Target, a tail terminator protein from Pseudonocardiaceae: MPVSLEPLVFPDVEQAVAEFLRARPELSGVPVGSSVPPGFDGTQRAVVLTRLGGVYLDDDRLDNAEVRLDSYGPDKTAAHAVALAVRGVLPLLGVSGGTVFPDVTELQGPCFVLDRRHSDANRYVMRYRFAAQVVSRSA

Starting design, a 69-residue minibinder: QLRIVEIVEVSEEQAEDFIYILRKRFSKLERAPIDDGFEVLLAGVTKNGNIFAALRDKDGNYYIARLRQ

In silico complex, binder last:
């Protein structure tokens, strides 16, 4: 490999995965993003992605990102249905927002946890690892 | 016969890095016939059953694609 002086370009994994989920018909009408939607008071459906960390695998040029997905709904059943829809489509992620995802691994399936920061909103939490290809800026 | 369901144009360097990822981490797919006029440089199957390939067109442009049967 030739030595490059250009910095690596790490993908915005939250944005790329959110873009994929927003395009899914299974989640039609459900806001998906890196933060709760505007005006959120805990009574709406929503999906929020929060990167928790992960590691860069330098040999593979992979950002191995760990992401929490919070699925909300107006009651427990609705929040669960949102989580299950997300769970069902995430294995289909391959390319989104110009980012290539060679691997998607479920670390923790849906776990019910009220969101006390949003008026005890009904929430199912999942954790996933997304391996995203890292590129050099010199492209 | 496989069809392209997702595709992105990438640099040669990114395609070469992805070929390395396929060889190292995934099961090689011995044959990946595609009708779309692409040369298949390497194809592999992820543990989720997704088929990825590094492709090159006749103009020398490189791509990474997800394929489906």
């Amino acid at each position: 490999m030739p030595v490059s002086l250009e910095p690596l370009v790490f993908p915005d994994v939250e944005q790329a995965v959110a873009e994929f989920l927003r395009a899914r018909p299974e989640l039609s009408g459900v806001p998906v993003g890196s933060s709760v939607p505007p005006g959120f008071d805990g009574t709406q459906r929503a999906v929020v992605l929060t990167r928790l960390g992960g590691v860069y695998l330098d040999d593979d040029r992979l950002d191995n990102a760990e992401v929490r997905l919070d699925s909300y709904g107006p009651d427990k059943t609705a929040a669960h249905a949102v989580a299950l829809a997300v769970r069902g489509v995430l294995p289909l992620l391959g390319v989104s927002g110009g980012t290539v995802f060679p691997d998607v691994t479920e670390l923790q399936g849906p776990c019910f946890v009220l969101d006390r920061r949003h008026s005890d909103a009904n929430r199912y939490v999942m954790r996933y690892r997304f391996a995203a290809q890292v590129v050099s800026r010199s492209a | 016969q496989l069809r392209i369901v997702e595709i992105v144009e990438v640099s040669e360097e990114q395609a070469e890095d992805f070929i390395y990822i396929l060889r190292k981490r995934f099961s090689k797919l011995e044959r990946a016939p595609i009708d779309d006029g692409f040369e298949v440089l390497l194809a592999g199957v992820t543990k989720n059953g997704n088929i990825f390939a590094a492709l090159r067109d006749k103009d020398g442009n490189y791509y990474i694609a997800r394929l489906r049967q």

The site on the target included a nonpolar stretch from P91 to P102 with accessible backbone groups, the strand beginning at D103, a charged patch at D59, D60 and R61 beside L62, and Q133 and V135. The binder met it with its first helix, its sheet and nearby loops. All structures, and all verdicts on whether binding rose, fell or held steady, came from computation rather than experiment. Each mutant was built on and compared with the template, meaning the best design up to that point.

## Mutant 1: F18P

F18P was expected to hurt binding badly. In the binder's first helix, F18 had rested against target V100, P102 and Q133, and with proline the model found no reliable placement for the binder. Proline lacks both the broad ring and the backbone NH that a helix needs, so it probably cost surface contact and local structure at once.

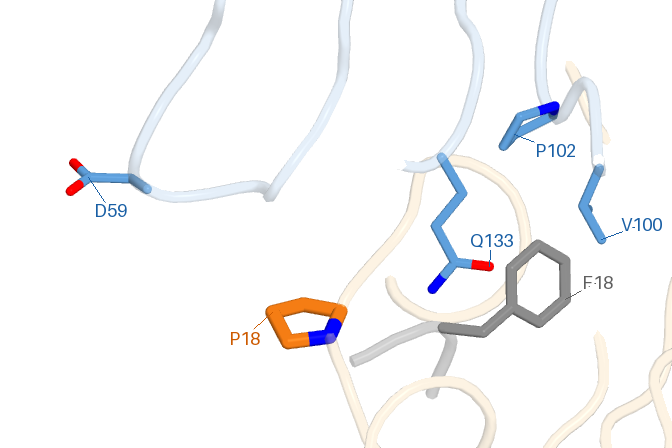
F18P, laid onto the earlier design's pose near target D59, V100, P102 and Q133, with the old side chain gray, the new one orange and target residues blue. Only one of the repeated predictions is pictured each time, with dashes for its possible hydrogen bonds; the discussion ignores those that don't recur across predictions.

## Mutant 2: R66W

With R66W, the design was expected to be a weaker binder. R66, on the binder's fourth strand, had hydrogen-bonded to the backbone of target L92. Tryptophan lay against L92 and G94 but made no such bond. This suggested that a flexible donor reaching the backbone was worth more here than added nonpolar surface.

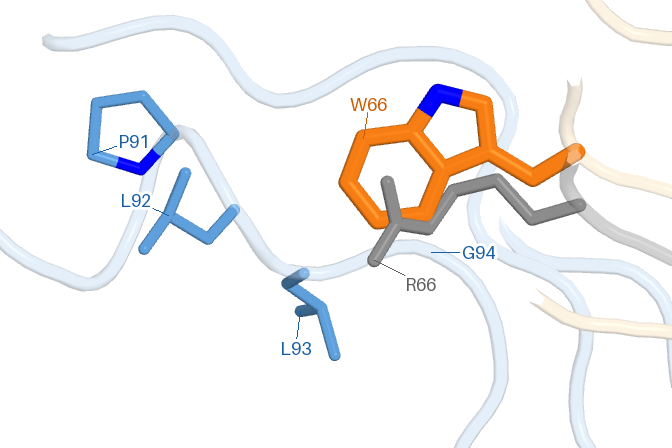
R66W beside target P91, L92, L93 and G94.

## Mutant 3: F52Y

F52Y made the design less likely to bind, by the model. On the binder's third strand, F52 had covered target G94 and P102. Tyrosine kept those contacts and added hydrogen bonds to the backbone of G94 and F101, so the contacts alone did not explain the loss. Possibly the bonds did not repay the cost of taking a hydroxyl out of water.

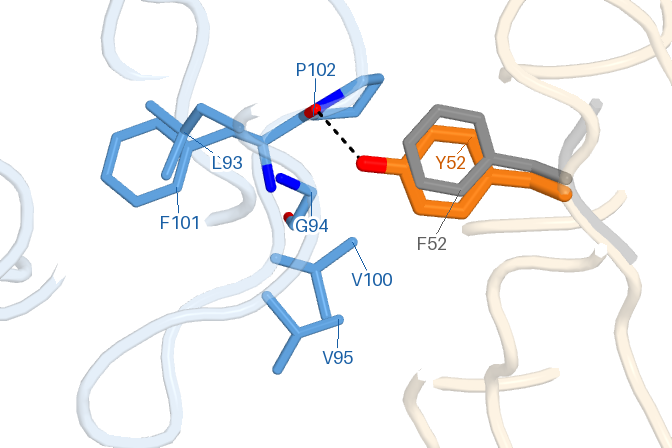
F52Y among target G94, V95, V100, F101 and P102.

## Mutant 4: E6F/Q14T/R25W/K47H

Together, E6F/Q14T/R25W/K47H were expected to hurt a great deal. In the template, E6 on the first strand had bonded to the backbone of target V95, and Q14 in the helix to target Q133. Farther along the helix, R25 had formed a salt bridge with target D60, while K47, in a loop, only grazed target D103.

The mutant had no dependable docked structure. Losing polar anchors across the interface was a plausible cause, though no single replacement could be blamed.

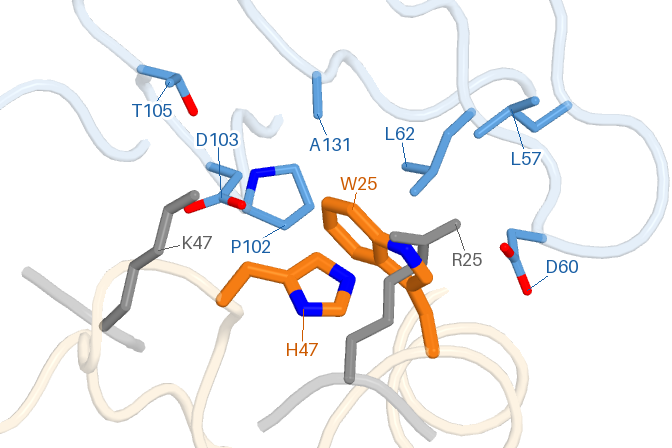
R25W and K47H near target D60, L62, P102, D103 and T105.

## Mutant 5: I21L/F52S

The I21L/F52S mutant was expected to be a much weaker binder. I21, in the binder's helix, had touched target L62, and F52 had covered target G94 and P102. The model could not settle on a complex afterward. Serine removed a whole ring and leucine moved a branch point, and either could have spoiled the nonpolar fit.

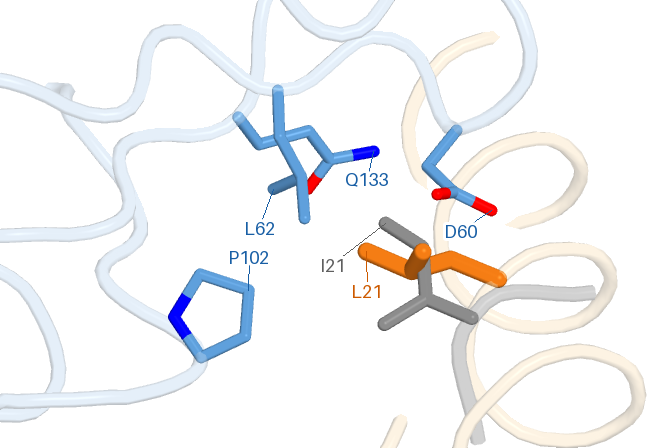
I21L near target D60, L62, P102 and Q133.

## Mutant 6: E6Q

E6Q was expected to help, and the mutant became the template. Binder E6 had touched target V95 and bonded to its backbone. Glutamine retained this, came against G94, and added hydrogen bonds to the backbone of L92 and G94.

The two side chains are nearly the same size, but charged glutamate only accepts hydrogen bonds, whereas glutamine can also donate them. That likely suited a target loop presenting both carbonyls and NH groups.

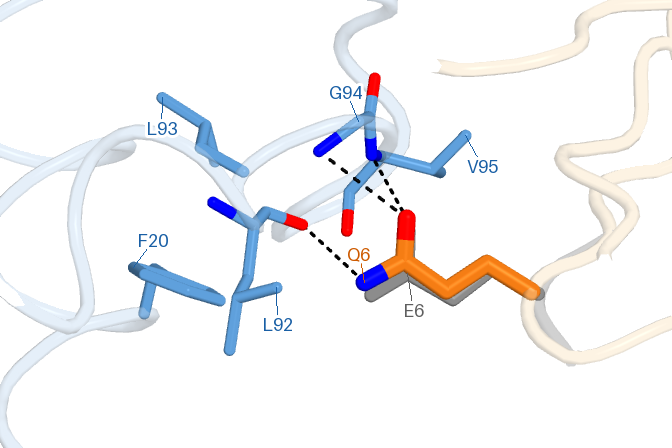
E6Q beside target L92, L93, G94 and V95.

## Mutant 7: D17Q/R25E

By the model, D17Q/R25E left the design less likely to bind. Both positions lay in the binder's helix, where D17 had formed a salt bridge with target R61, and R25 with target D60. Q17 still touched R61 without the charge pairing, and E25 put a negative charge near D60. Both replacements appeared to work against the target's charge pattern, but their shares could not be separated.

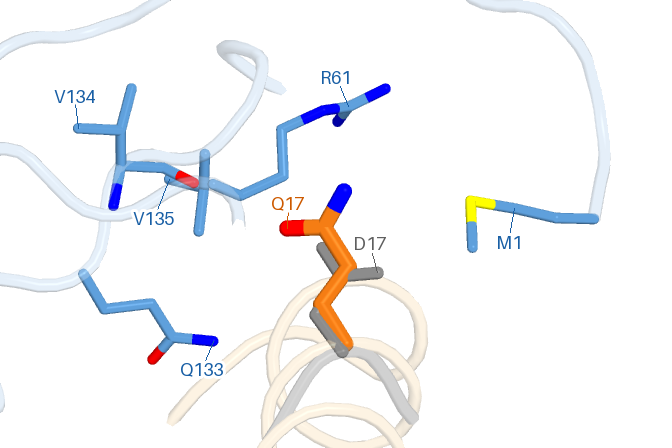
D17Q near target R61, Q133 and V135.

## Mutant 8: V8S/N48R/N50G/I64V

The combination V8S/N48R/N50G/I64V was expected to hurt. On the binder's first strand, S8 exchanged valine's contact with target V95 and G98 for a bond to the G98 backbone. In a binder loop, R48 gave up asparagine's bond to the backbone of target V104 and formed a salt bridge with D103. On the later strands, G50 lost the bond to target P91, while V64 still reached target V100.

The binder also shifted. Its D17 and Y20 found new contacts, but Q14 let go of target Q133. The new interactions apparently did not make up for the old ones.

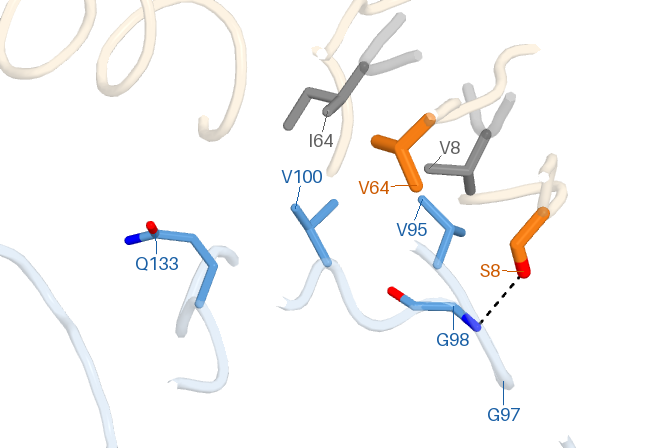
V8S and I64V near target V95, G98 and V100.

## Mutant 9: Q6M/Q14S/F18L/R66W

A far weaker binder was expected from Q6M/Q14S/F18L/R66W, and no trustworthy complex emerged. Binder Q6 and R66 had bonded to the target backbone around L92, Q14 had held target Q133, and F18 had covered target V100 and P102. Methionine could not reproduce glutamine's bonds, and serine and leucine offered less reach and surface. R66W had already scored poorly alone, but the others' contributions remained unknown.

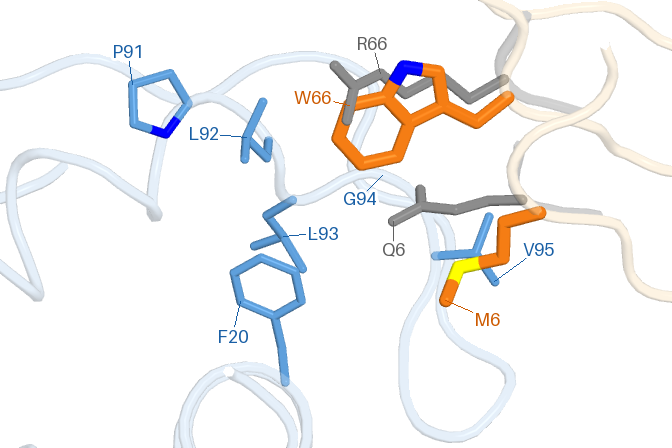
Q6M and R66W beside target P91, L92, L93, G94 and V95.

## Mutant 10: D17E/I21V/R25F/F52I

D17E/I21V/R25F/F52I made binding much less likely, by the model, which could not place the binder with any certainty. Binder D17 and R25 had paired with target R61 and D60, while I21 and F52 had flanked target P102. E17 preserved its charge, but F25 could form no salt bridge, and V21 and I52 were smaller than their predecessors. The damage may have been cumulative.

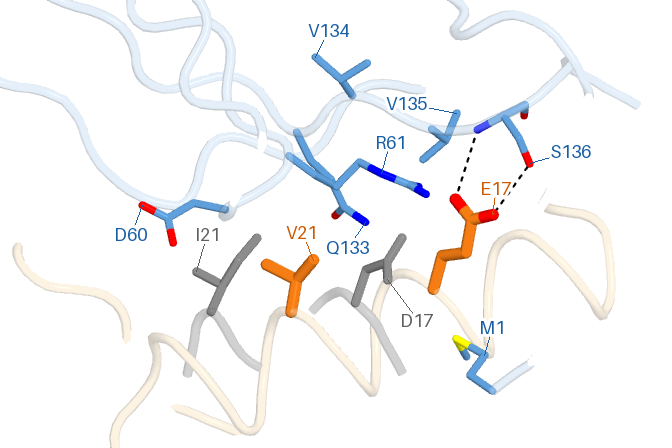
D17E and I21V near target D60, R61, Q133 and V135.

## Mutant 11: I21V

On its own, I21V was expected to hurt severely. Binder I21 had nestled among target L62, P102 and Q133, whereas valine touched D60 instead. Binder Q14 also lost a hydrogen bond and close contact with Q133. Valine is just one carbon smaller and less comfortable in a helix, so the likely explanation was a poorer fit that affected how the helix sat against the target.

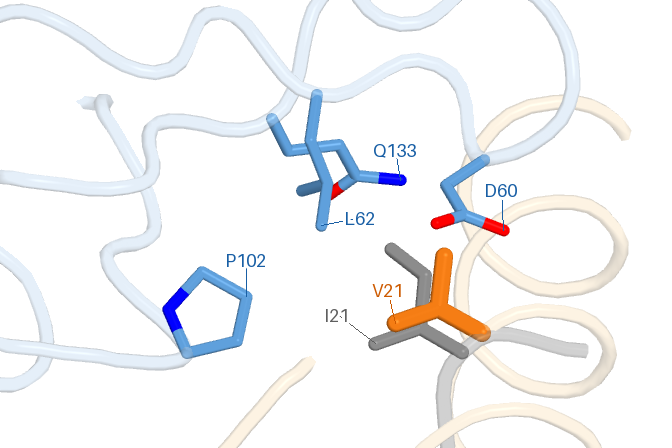
I21V among target D60, L62, P102 and Q133.

## Mutant 12: R31G/F52W

R31G/F52W was expected to give a stronger binder and became the new template. Binder position 31, in a loop, had no lasting target contact before or after. W52 extended phenylalanine's coverage of target G94 and P102 to V95 and V100, and bonded to the P102 backbone.

Elsewhere, binder Y20 and K24 gained bonds to target D59, and I21 reached target R61. Binder Q6, F18 and R25 lost nonpolar contact with target V95, V100 and L62, respectively. Unlike tyrosine, tryptophan brought wider coverage along with its donor, making it the likelier source of the gain, although it was never tested without R31G.

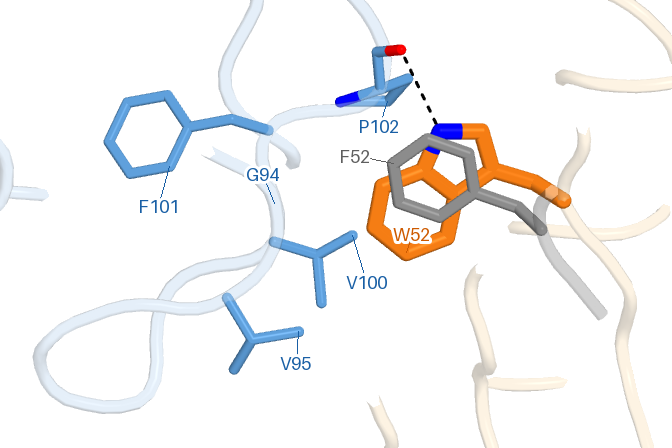
F52W among target G94, V95, V100, F101 and P102.

## Mutant 13: V8A/E9K/K24R/W52F

The V8A/E9K/K24R/W52F mutant was expected to bind far more weakly. Binder A8 only brushed target V95, position 9 stayed clear of the target, and R24 paired with target D60 where lysine had paired with D59. F52 lost tryptophan's contacts with target V95 and V100 and its bond to P102.

The surrounding contacts largely reverted too, with binder F18 returning to target V100 and Y20 releasing target D59. This fitted a role for W52 in seating the binder, without isolating it.

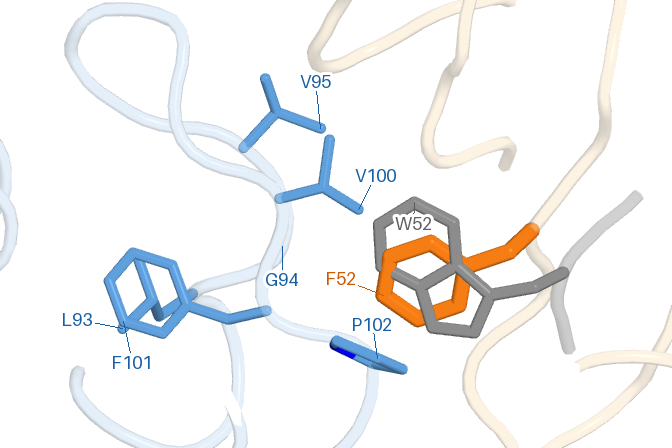
W52F among target G94, V95, V100, F101 and P102.

## Mutant 14: V8L/Q14D

With V8L/Q14D, the model rated the design less likely to bind. Binder L8 kept target V95 and added G98. D14 retained a backbone bond to target Q133, but its shorter side chain left Q133 and bonded to S136. Meanwhile T46, on the binder's second strand, lost target P102 and D103. Those losses may have outweighed the new contacts.

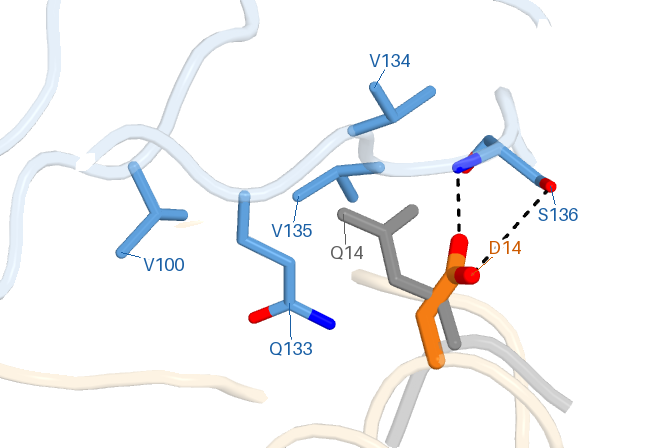
Q14D near target Q133, V135 and S136.

## Mutant 15: Q14R/F18L/I21L/I64Y

Q14R/F18L/I21L/I64Y was expected to hurt considerably. Binder R14 abandoned target Q133 and V135 for the G98 backbone. L18 lost target P102 and scarcely reached V100 and Q133, and L21 kept target L62 and Q133 but lost D60 and R61. Y64 stayed against target V100.

Although binder D17 gained a backbone bond to target Q133, Q6 lost its bonds to target G94 and V95. Reshaping the helix face seemed to have loosened the sheet's hold as well.

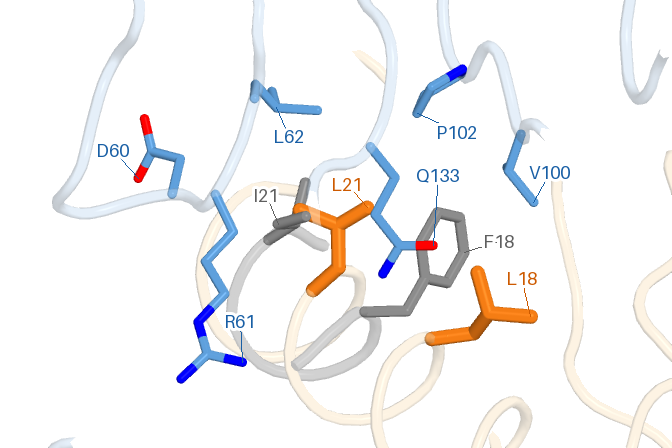
I21L and F18L near target D60, R61, L62, V100, P102 and Q133.

## Mutant 16: S11P/K47E/D59E/R66K

S11P/K47E/D59E/R66K was expected to help, and all of these replacements were kept. Binder loop positions 11 and 59 had no persistent target contact in either form. E47 preserved a backbone bond to target D103 but brought a like charge near it. K66 kept arginine's bonds to the backbone of target P91 and L93 and lost the one to L92. Binder I21 and N50 lost contacts with target D60 and P102, respectively.

These contacts did not account for the improvement. Proline may have stiffened its loop, but no replacement could be credited individually.

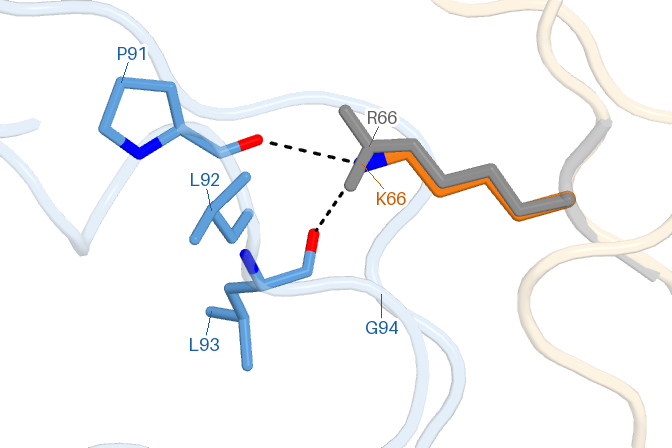
R66K beside target P91, L92, L93 and G94.

## The final design and what the target wanted

Mutant 16 was the best overall, carrying E6Q/S11P/R31G/K47E/F52W/D59E/R66K. It was expected to be a much stronger binder than the start, and its interface was modelled with confidence.

Final design: QLRIVQIVEVPEEQAEDFIYILRKRFSKLEGAPIDDGFEVLLAGVTENGNIWAALRDKEGNYYIAKLRQ

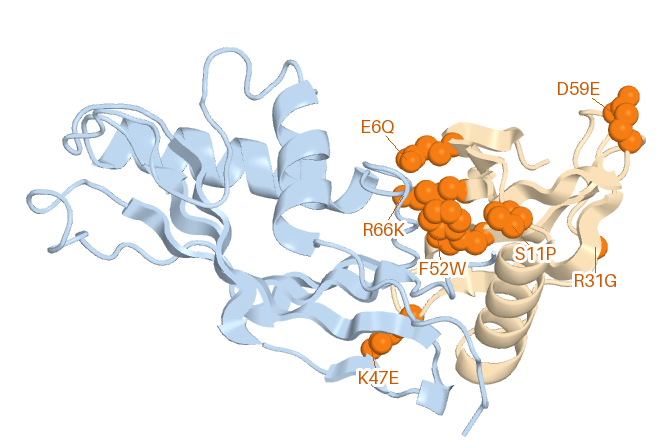
The whole final complex, with the target pale blue, the binder pale orange and side chains that differ from the start as orange spheres.

The predictions favored a close nonpolar fit around target V100, P102 and L62. The binder supplied it with an aromatic ring at 18, isoleucine at 21 and tryptophan at 52, supported by V8, F26 and I64. Along the target backbone from P91 to V95, they favored flexible hydrogen-bond donors: glutamine at binder position 6, and lysine or arginine at 66.

At the edges, the best design kept Q14 against target Q133, and T46, N48 and N50 around target D103. It matched the charged patch with an acid at 17 for target R61 and basic residues at 24 and 25 for target D59 and D60.

The single replacements to avoid, by the model, were proline at 18, valine at 21, tyrosine at 52 and tryptophan at 66. Replacing Q14, shrinking position 52 or removing the charge at 25 also fared poorly, though only in combinations. Extra hydrogen bonds were no guarantee of better predicted binding, especially when established contacts were lost along the way.